Mutating a nanobody against a HEPN domain-containing protein

The target was a HEPN domain-containing protein from Actinomycetes.

Target sequence: MPVDDLIRRVAVDRLELSATHLSAADHLLRESRFRMCVGRFYYAMYHVARAAAFVAFRGDDYERHAVLPQNLPSDLRDVDALSQDLQFARLLRNDADYDPYPASDQVWEADARGLSATASSFCAVVEQFVRSELESGI

Starting nanobody, numbered sequentially along the chain: QVQLVESGGGLVQAGGSLRLSCVVSGSISSTNVVGWYRQAPGKQRELVAAIRMDGRTLYVDSVKGRFTISKDNAKKTVYLQMNSLKPEDTADYFCNLGEYYTPIGSVWGQGTQVTVSS

Here is the predicted structure of the unmutated complex.
């Protein structure tokens, strides 16, 4: 398989995985499972950001092209804001997954609803970048 | 108009401690989040710790157990207590006042330098 075809396939798979996490997060939010949906929103953002890195940075080994918040493609509009969003979401997800306190799920409602809005906007912007890169080329 | 002033940086030997302060002038709302970020030469700015107005805190793994973020509402001040400092903690440290989950309209301080010598 040519490298460009592999990059395209991985990028599309990451977009699909992102959409799956976003859908799961929306479902959990509708059920008022606030703490649990934080992780799903973060992973939706993470996977679409990974897709953006794959298409922008092209490499020999796609498993080594992990996207860190500080390594988003510079061609993204408002990339510093997107980086800050992803960094905060990562910390929030770490807290939601591993901090035993607060135990009450209701305490997480503001976090979950805020992250829902941020994740939706982030994923839309980054997905548009990914699809534009795949269409323009190679 | 909100302004942030950081202080408390300096030169310290590895294993030492510093306490950074961020004084906020102007209005703070219950939806604000105050974050400490750091930037080493040649690297992008990274989030270190954040505190929500309800008091809940967030930390990156590399500083958990060593750094503590806290606030004093009466003084409109957010602190970063940094213990067991390592050379890898050397950076410019910046305070950020933002809204929940959006950098739009956020305010940055001018930063304070922390240098940790081996």
């Amino acid at each position: 398989m040519p490298v460009d075809d592999l990059i395209r396939r991985v990028a599309v798979d990451r977009l699909e995985l992102s959409a799956t996490h976003l859908s799961a997060a929306d479902h959990l939010l509708r059920e008022s499972r606030f703490r649990m949906c934080v992780g799903r929103f973060y992973y939706a953002m993470y996977h679409v950001a990974r897709a953006a890195a794959f298409v922008a940075f092209r490499g020999d080994d796609y498993e080594r092209h992990a996207v860190l918040p500080q390594n988003l493609p510079s061609d993204l509009r408002d990339v510093d804001a997107l980086s800050q969003d992803l960094q905060f979401a990562r910390l929030l997800r770490n807290d939601a997954d591993y901090d035993p306190y607060p135990a009450s799920d209701q305490v997480w409602e503001a976090d979950a609803r805020g992250l829902s809005a941020t994740a939706s906007s982030f994923c839309a912007v980054v997905e548009q970048f990914v699809r534009s890169e795949l269409e323009s080329g190679i | 108009q909100v302004q942030l002033v950081e202080s408390g940086g300096g030169l310290v030997q590895a294993g030492g401690s510093l306490r950074l302060s961020c004084v906020v002038s102007g209005s703070i709302s219950s939806t604000n989040v105050v974050g400490w970020y750091r930037q080493a030469p040649g690297k992008q700015r990274e989030l270190v710790a954040a505190i929500r107005m309800d008091g809940r805190t967030l930390y990156v793994d590399s500083v958990k157990g060593r750094f503590t973020i806290s606030k004093d509402n009466a003084k409109k001040t957010v602190y970063l207590q940094m213990n067991s400092l390592k050379p890898e903690d050397t950076a410019d440290y910046f305070c950020n006042l933002g809204e929940y989950y959006t950098p739009i309209g956020s305010v940055w301080g001018q930063g304070t330098q922390v240098t940790v010598s081996s």

All structures and binding effects here were predicted by computation, and none was measured.

1. R52H was a large predicted loss for binding. In the baseline, which at this point was the starting nanobody, Arg52 in CDR2 formed a salt bridge with the target's Asp111. With histidine there, the complex could not be modelled reliably. Histidine is shorter than arginine and mostly uncharged at neutral pH, so it probably could neither reach the carboxylate nor balance its charge.

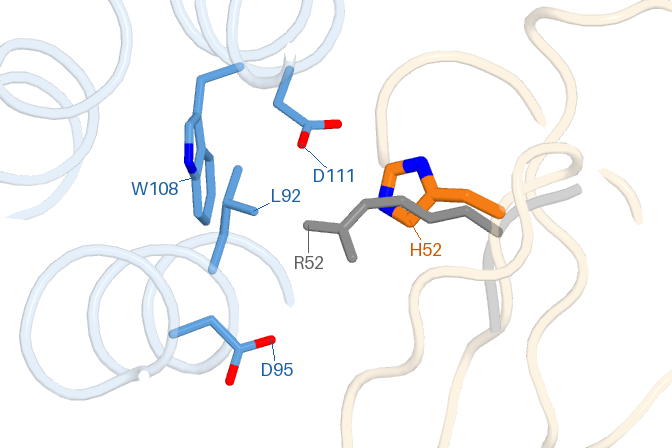
R52H near the target's Leu92, Asp95, Trp108 and Asp111, with the old side chain in gray, the new one in orange and target residues in blue. Here and below, any dashes link polar atoms that lie close in one sampled model; the text goes by what most predictions agree on, which may be fewer bonds.

2. With Y100F in place, predicted binding was weaker than for the baseline. Tyr100 in CDR3 had rested against the target's Asp111 and hydrogen-bonded to it. Phenylalanine lacks the hydroxyl needed for that bond, and its ring lay against the target's Leu92 instead. In this version of the loop, the new hydrophobic contact apparently did not make up for the polar one.

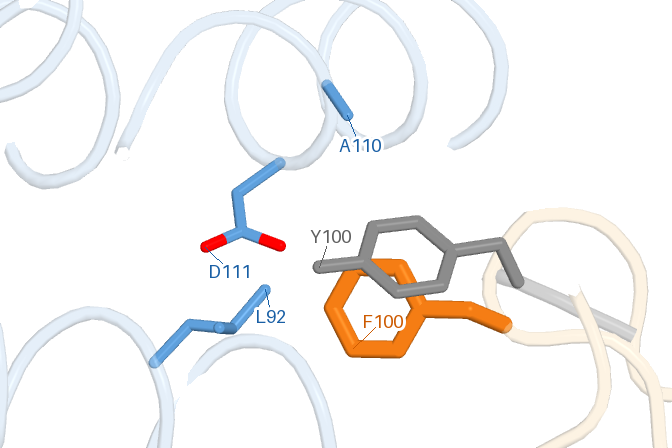
Y100F with the target's Leu92, Ala110 and Asp111.

3. In silico, the T102S variant's affinity fell far below the baseline's. Thr102 in CDR3 had no persistent contact with the target, yet removing its methyl group left the nanobody without a dependable placement. The contacts did not explain this, though a beta-branched residue may have helped the loop hold its shape.

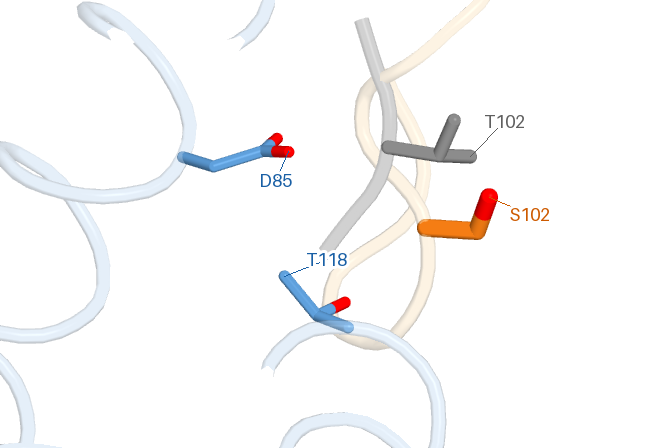
T102S with the target's Asp85 and Thr118.

4. Carrying R56K, the modelled complex appeared much less stable than the baseline. Arg56 in CDR2 had leaned on the target's Pro102 and Val107 while forming a salt bridge with its Asp111. The lysine variant gave no trustworthy binding mode, even though it kept the positive charge. That suggested the site also needed arginine's reach or its flat guanidinium group, which can donate hydrogen bonds in several directions.

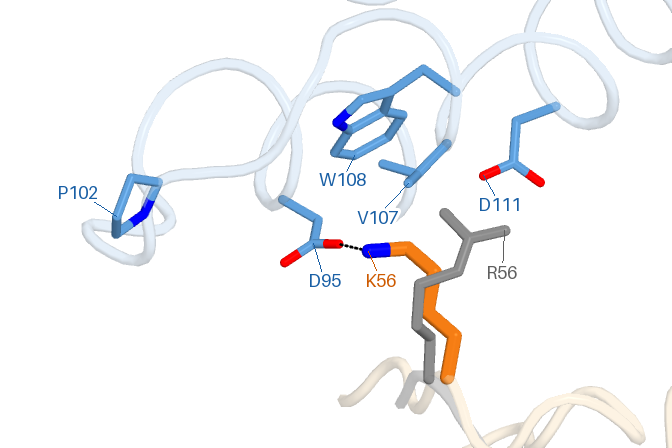
R56K with the target's Asp95, Pro102, Val107, Trp108 and Asp111.

5. T57L was predicted to be a major setback for binding. Thr57 in CDR2 only grazed the target's Asp95, and the leucine variant could not be positioned with any certainty. So faint a contact hardly accounted for the result. One possibility was that the larger, nonpolar side chain disturbed the stretch carrying the nanobody's Arg56 and Leu58, both of which engaged the target.

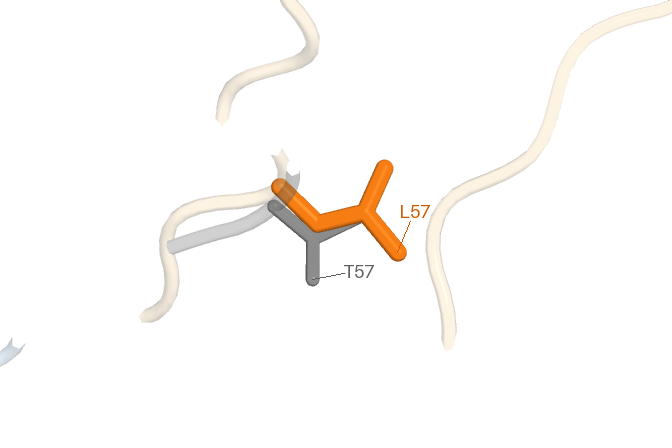
T57L, with no target residue near enough to be drawn.

6. With T102N in place, computed binding was far weaker than for the baseline. Like serine, asparagine at this CDR3 position left the binding mode unresolved, and there was again no stable threonine contact whose loss could explain it. Both replacements were polar and neither was beta-branched, which fitted the idea that threonine's shape mattered to the loop.

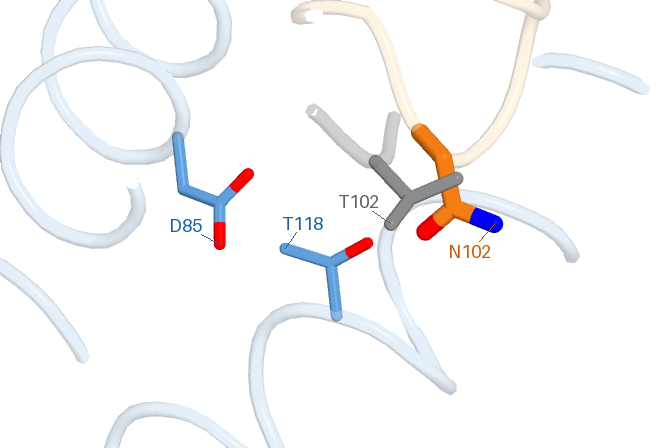
T102N laid onto the earlier design's pose, with the target's Asp85 and Thr118.

7. The P103T variant's predicted affinity improved over the baseline. Pro103 in CDR3 had simply sat against the target's Ala81. Threonine nestled against the target's Gln84 and hydrogen-bonded to it, while its backbone bonded to the target's Asp85. Proline has neither a hydroxyl nor a backbone NH, so the mutation plausibly suited this polar helical patch better. The neighbouring nanobody Thr102 also gained a hydrogen bond to Asp85. These gains apparently outweighed the losses elsewhere: the nanobody's Gln44 lost its bond to the backbone of target Gln70, its Arg56 left target Pro102, and its Tyr100 stopped bonding to target Asp111. This variant became the baseline.

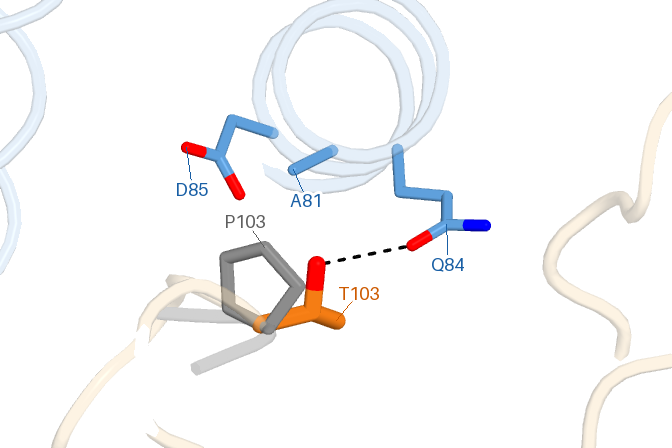
P103T with the target's Ala81, Gln84 and Asp85.

8. Carrying R56F, the predicted complex looked far less stable than the new baseline. Arg56 in CDR2 had been lying against the target's Val107, hydrogen-bonding to that residue's backbone and pairing with the target's Asp111. No convincing arrangement emerged with phenylalanine, which can make neither polar interaction. Taken with the lysine result, this suggested that neither bulk nor charge alone could replace arginine.

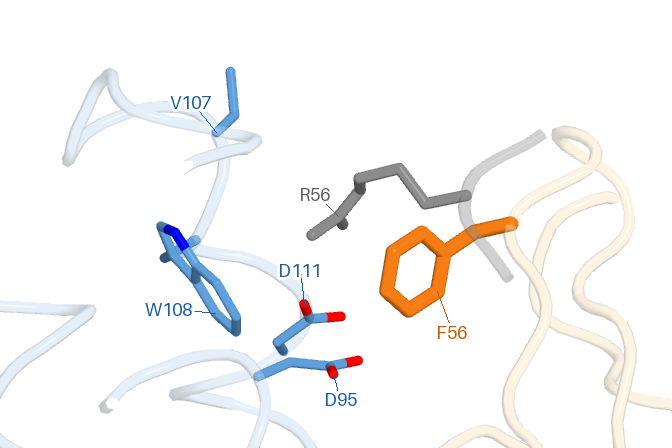
R56F with the target's Asp95, Val107, Trp108 and Asp111.

9. Y100G was a predicted loss for binding. In this baseline, Tyr100 in CDR3 rested on the target's Gly114, whereas glycine made no lasting contact. The CDR2 arginines shifted too. Arg56 traded the target's Val107 for its Trp108 and gained a salt bridge with its Asp95, while Arg52 no longer pressed against target Asp111. The cost may have come from this rearrangement as well as from the missing ring.

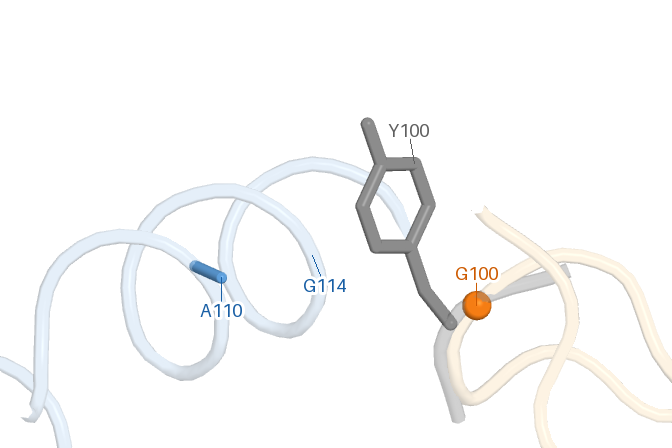
Y100G with the target's Ala110 and Gly114.

10. With T103N in place, binding was expected to be weaker than for the baseline. Asparagine at this CDR3 position touched the target's Ala81 and Gln84 and kept the backbone bond to its Asp85, but lost threonine's hydrogen bond to Gln84. The nanobody's Arg56 also moved from target Val107 to target Trp108. Being polar was apparently not enough, perhaps because the amide held its bonding atoms farther out than threonine's hydroxyl.

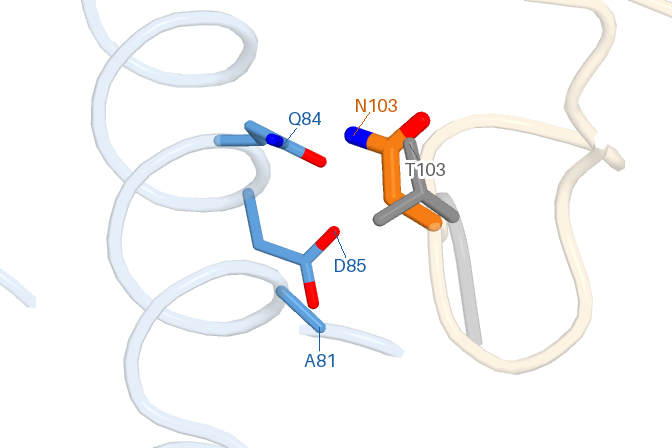
T103N with the target's Ala81, Gln84 and Asp85.

11. In silico, the T103I variant's affinity declined relative to the baseline. Isoleucine is beta-branched like threonine but has no hydroxyl. It lay against the target's Ala81 and Gln84 and preserved the backbone bond to its Asp85, yet the hydrogen bond to Gln84 was gone. Since asparagine had lost the same bond, threonine's well-placed hydroxyl was the likeliest reason for its advantage.

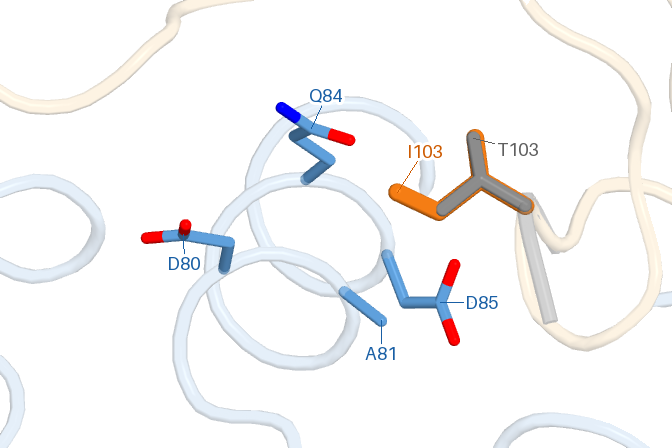
T103I with the target's Asp80, Ala81, Gln84 and Asp85.

12. Carrying Y59F, the modelled complex appeared about as stable as the baseline. Tyr59 in CDR2 just brushed the target's Leu91, and phenylalanine did the same. The hydroxyl seemed to contribute little at this edge of the interface. The mutation was not carried forward.

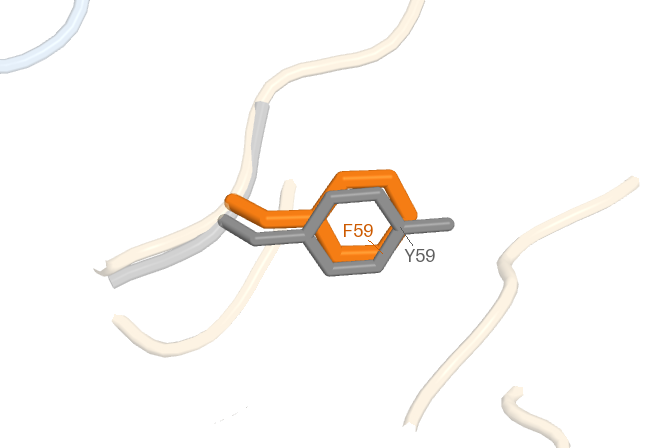
Y59F, with no target residue within drawing distance.

13. V33L came out as a loss for predicted binding. Val33 in CDR1 sat against the target's Phe88, and leucine kept that contact, while the nanobody's Tyr101 gained a backbone hydrogen bond to target Thr118. The contacts alone did not explain the decline. The longer side chain may have fitted less comfortably beside an aromatic ring that the nanobody's Leu47, Ala50 and Leu58 also touched.

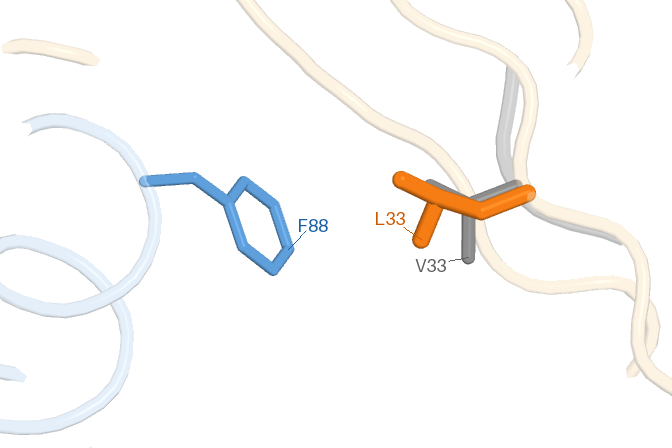
V33L with the target's Phe88.

14. With L58D in place, predicted binding was much weaker than for the baseline. Leu58 in CDR2 had covered the target's Phe88, Leu91 and Leu92 and reached its Asp95. The aspartate variant yielded no reliable complex. A carboxylate is costly to bury against hydrophobic side chains, and this one would probably also have faced a negative charge on the target.

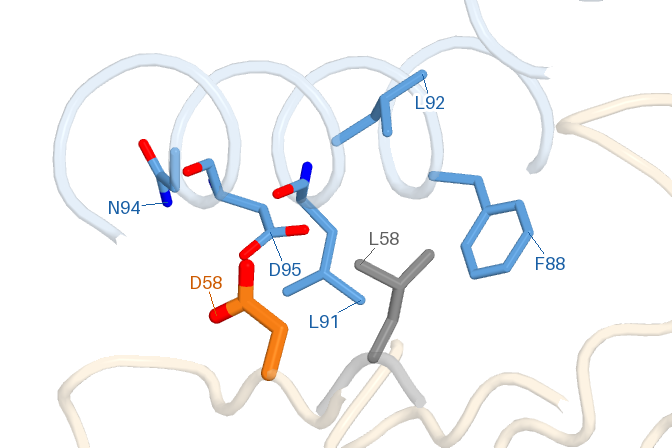
L58D with the target's Phe88, Leu91, Leu92, Asn94 and Asp95.

15. The M53P variant's computed affinity rose above the baseline's. Neither methionine nor proline at this CDR2 position kept a regular contact with the target. The change appeared next door, where the nanobody's Arg52 gained a salt bridge with target Asp95. Proline restricts the backbone, so it may have held the loop in a shape that presented the arginine better. This variant, carrying P103T and M53P, became the baseline.

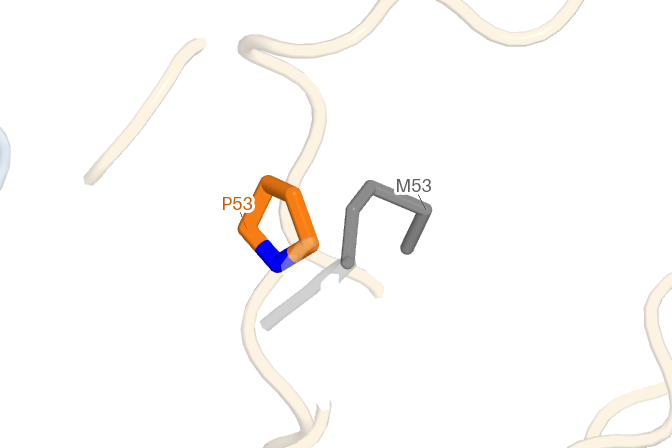
M53P, with no target residue close enough to show.

16. Carrying L58D, now on the Pro53 background, the predicted complex appeared far less stable than the baseline. This time a binding mode could be examined. Of leucine's packing against the target's Phe88, Leu91, Leu92 and Asp95, aspartate kept only Leu91, and its negative charge sat close to that of Asp95. The nanobody's Arg56 also left target Val107 and its Tyr100 left target Gly114, although its Glu46 gained a hydrogen bond to target Gln70. Lost hydrophobic cover and charge repulsion were a reasonable explanation on both backgrounds.

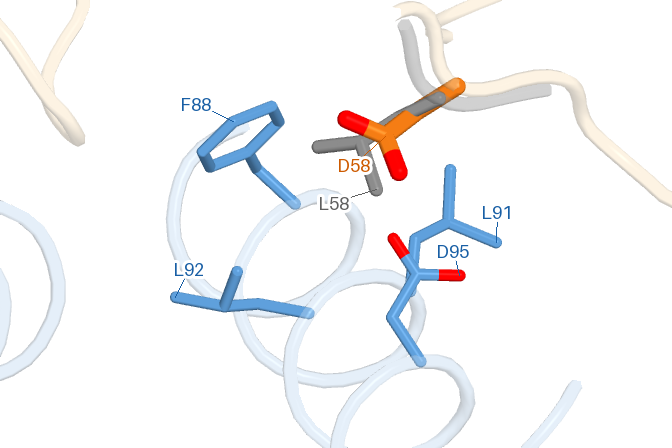
L58D with the target's Phe88, Leu91, Leu92 and Asp95.

17. A50E was a heavy predicted loss for binding. Ala50 in CDR2 had tucked its methyl group against the target's Phe88, and with glutamate no credible placement was found. The longer, charged side chain probably crowded the ring and would have had to shed water in a nonpolar pocket.

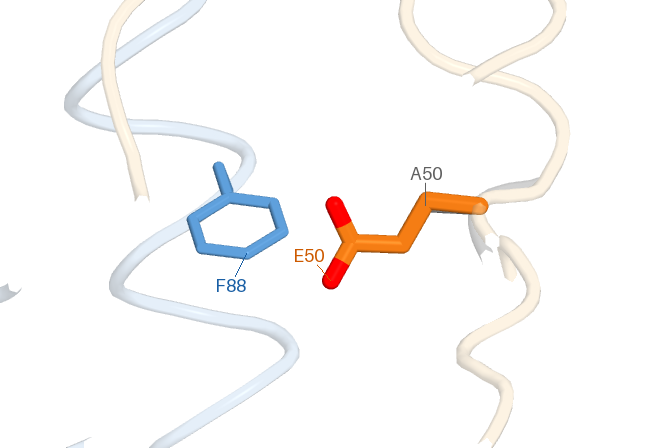
A50E with the target's Phe88.

18. With Y100G in place on the Pro53 background, predicted binding was stronger than for the baseline. As before, Tyr100's contact with the target's Gly114 disappeared and glycine made no consistent contact of its own. This time, however, the nanobody's Tyr101 gained a backbone hydrogen bond to target Thr118, its Thr103 bonded to the backbone of target Ala81, and its Gln44 regained the bond to the backbone of target Gln70. The nanobody's Ile104 lost its contact with Ala81. Glycine may have let CDR3 settle more closely onto the target. The same mutation had lowered predicted binding before M53P, so the benefit seemed to depend on that change, perhaps because a steadier CDR2 could tolerate the shift. The mutation was kept.

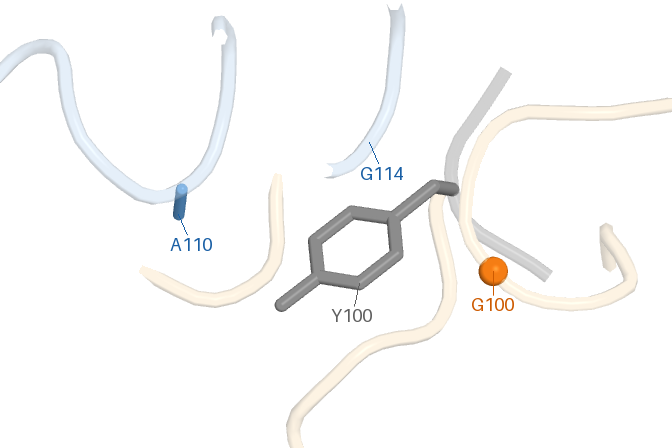
Y100G on the Pro53 background, with the target's Ala110 and Gly114.

The best design overall carried M53P, Y100G and P103T. Its predicted binding was far better than the starting nanobody's, and its interface was modelled with confidence.

Final sequence: QVQLVESGGGLVQAGGSLRLSCVVSGSISSTNVVGWYRQAPGKQRELVAAIRPDGRTLYVDSVKGRFTISKDNAKKTVYLQMNSLKPEDTADYFCNLGEGYTTIGSVWGQGTQVTVSS

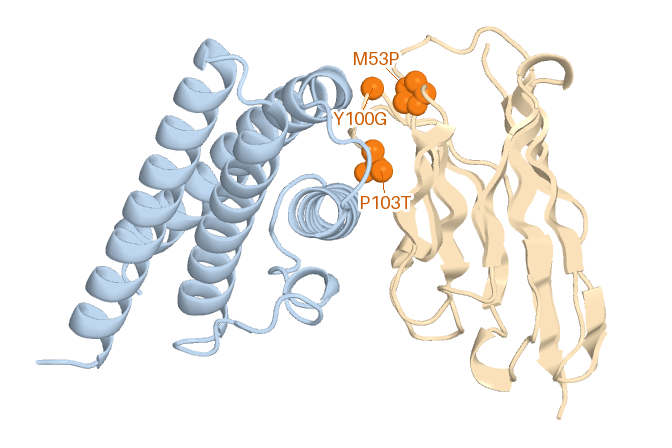
The whole final complex, with the target in pale blue, the nanobody in pale orange and the side chains that differ from the start as orange spheres.

For this target, the predictions favored nonpolar cover over the helical patch formed by its Phe88, Leu91 and Leu92. The nanobody supplied that through Val33, Leu47, Ala50, Leu58 and Val60, with Tyr101 adding an aromatic ring and a hydrogen bond to target Asp111. The nanobody's positions 33 and 50 did best with their original small side chains, and acidic residues at 50 or 58 were strongly disfavored.

Beside that patch, the target's Asp95 and Asp111 called for arginines at nanobody positions 52 and 56. Histidine at the former and lysine or phenylalanine at the latter were poor substitutes. The target's Gln84 and Asp85 were best met by threonines at nanobody positions 102 and 103, where serine or asparagine at 102 and proline, asparagine or isoleucine at 103 all fared worse.

The predictions also favored certain nanobody residues with little or no target contact, probably for their effect on loop shape. These were Thr57 rather than leucine, Pro53 rather than methionine, and Gly100 rather than tyrosine, the last only once Pro53 was present.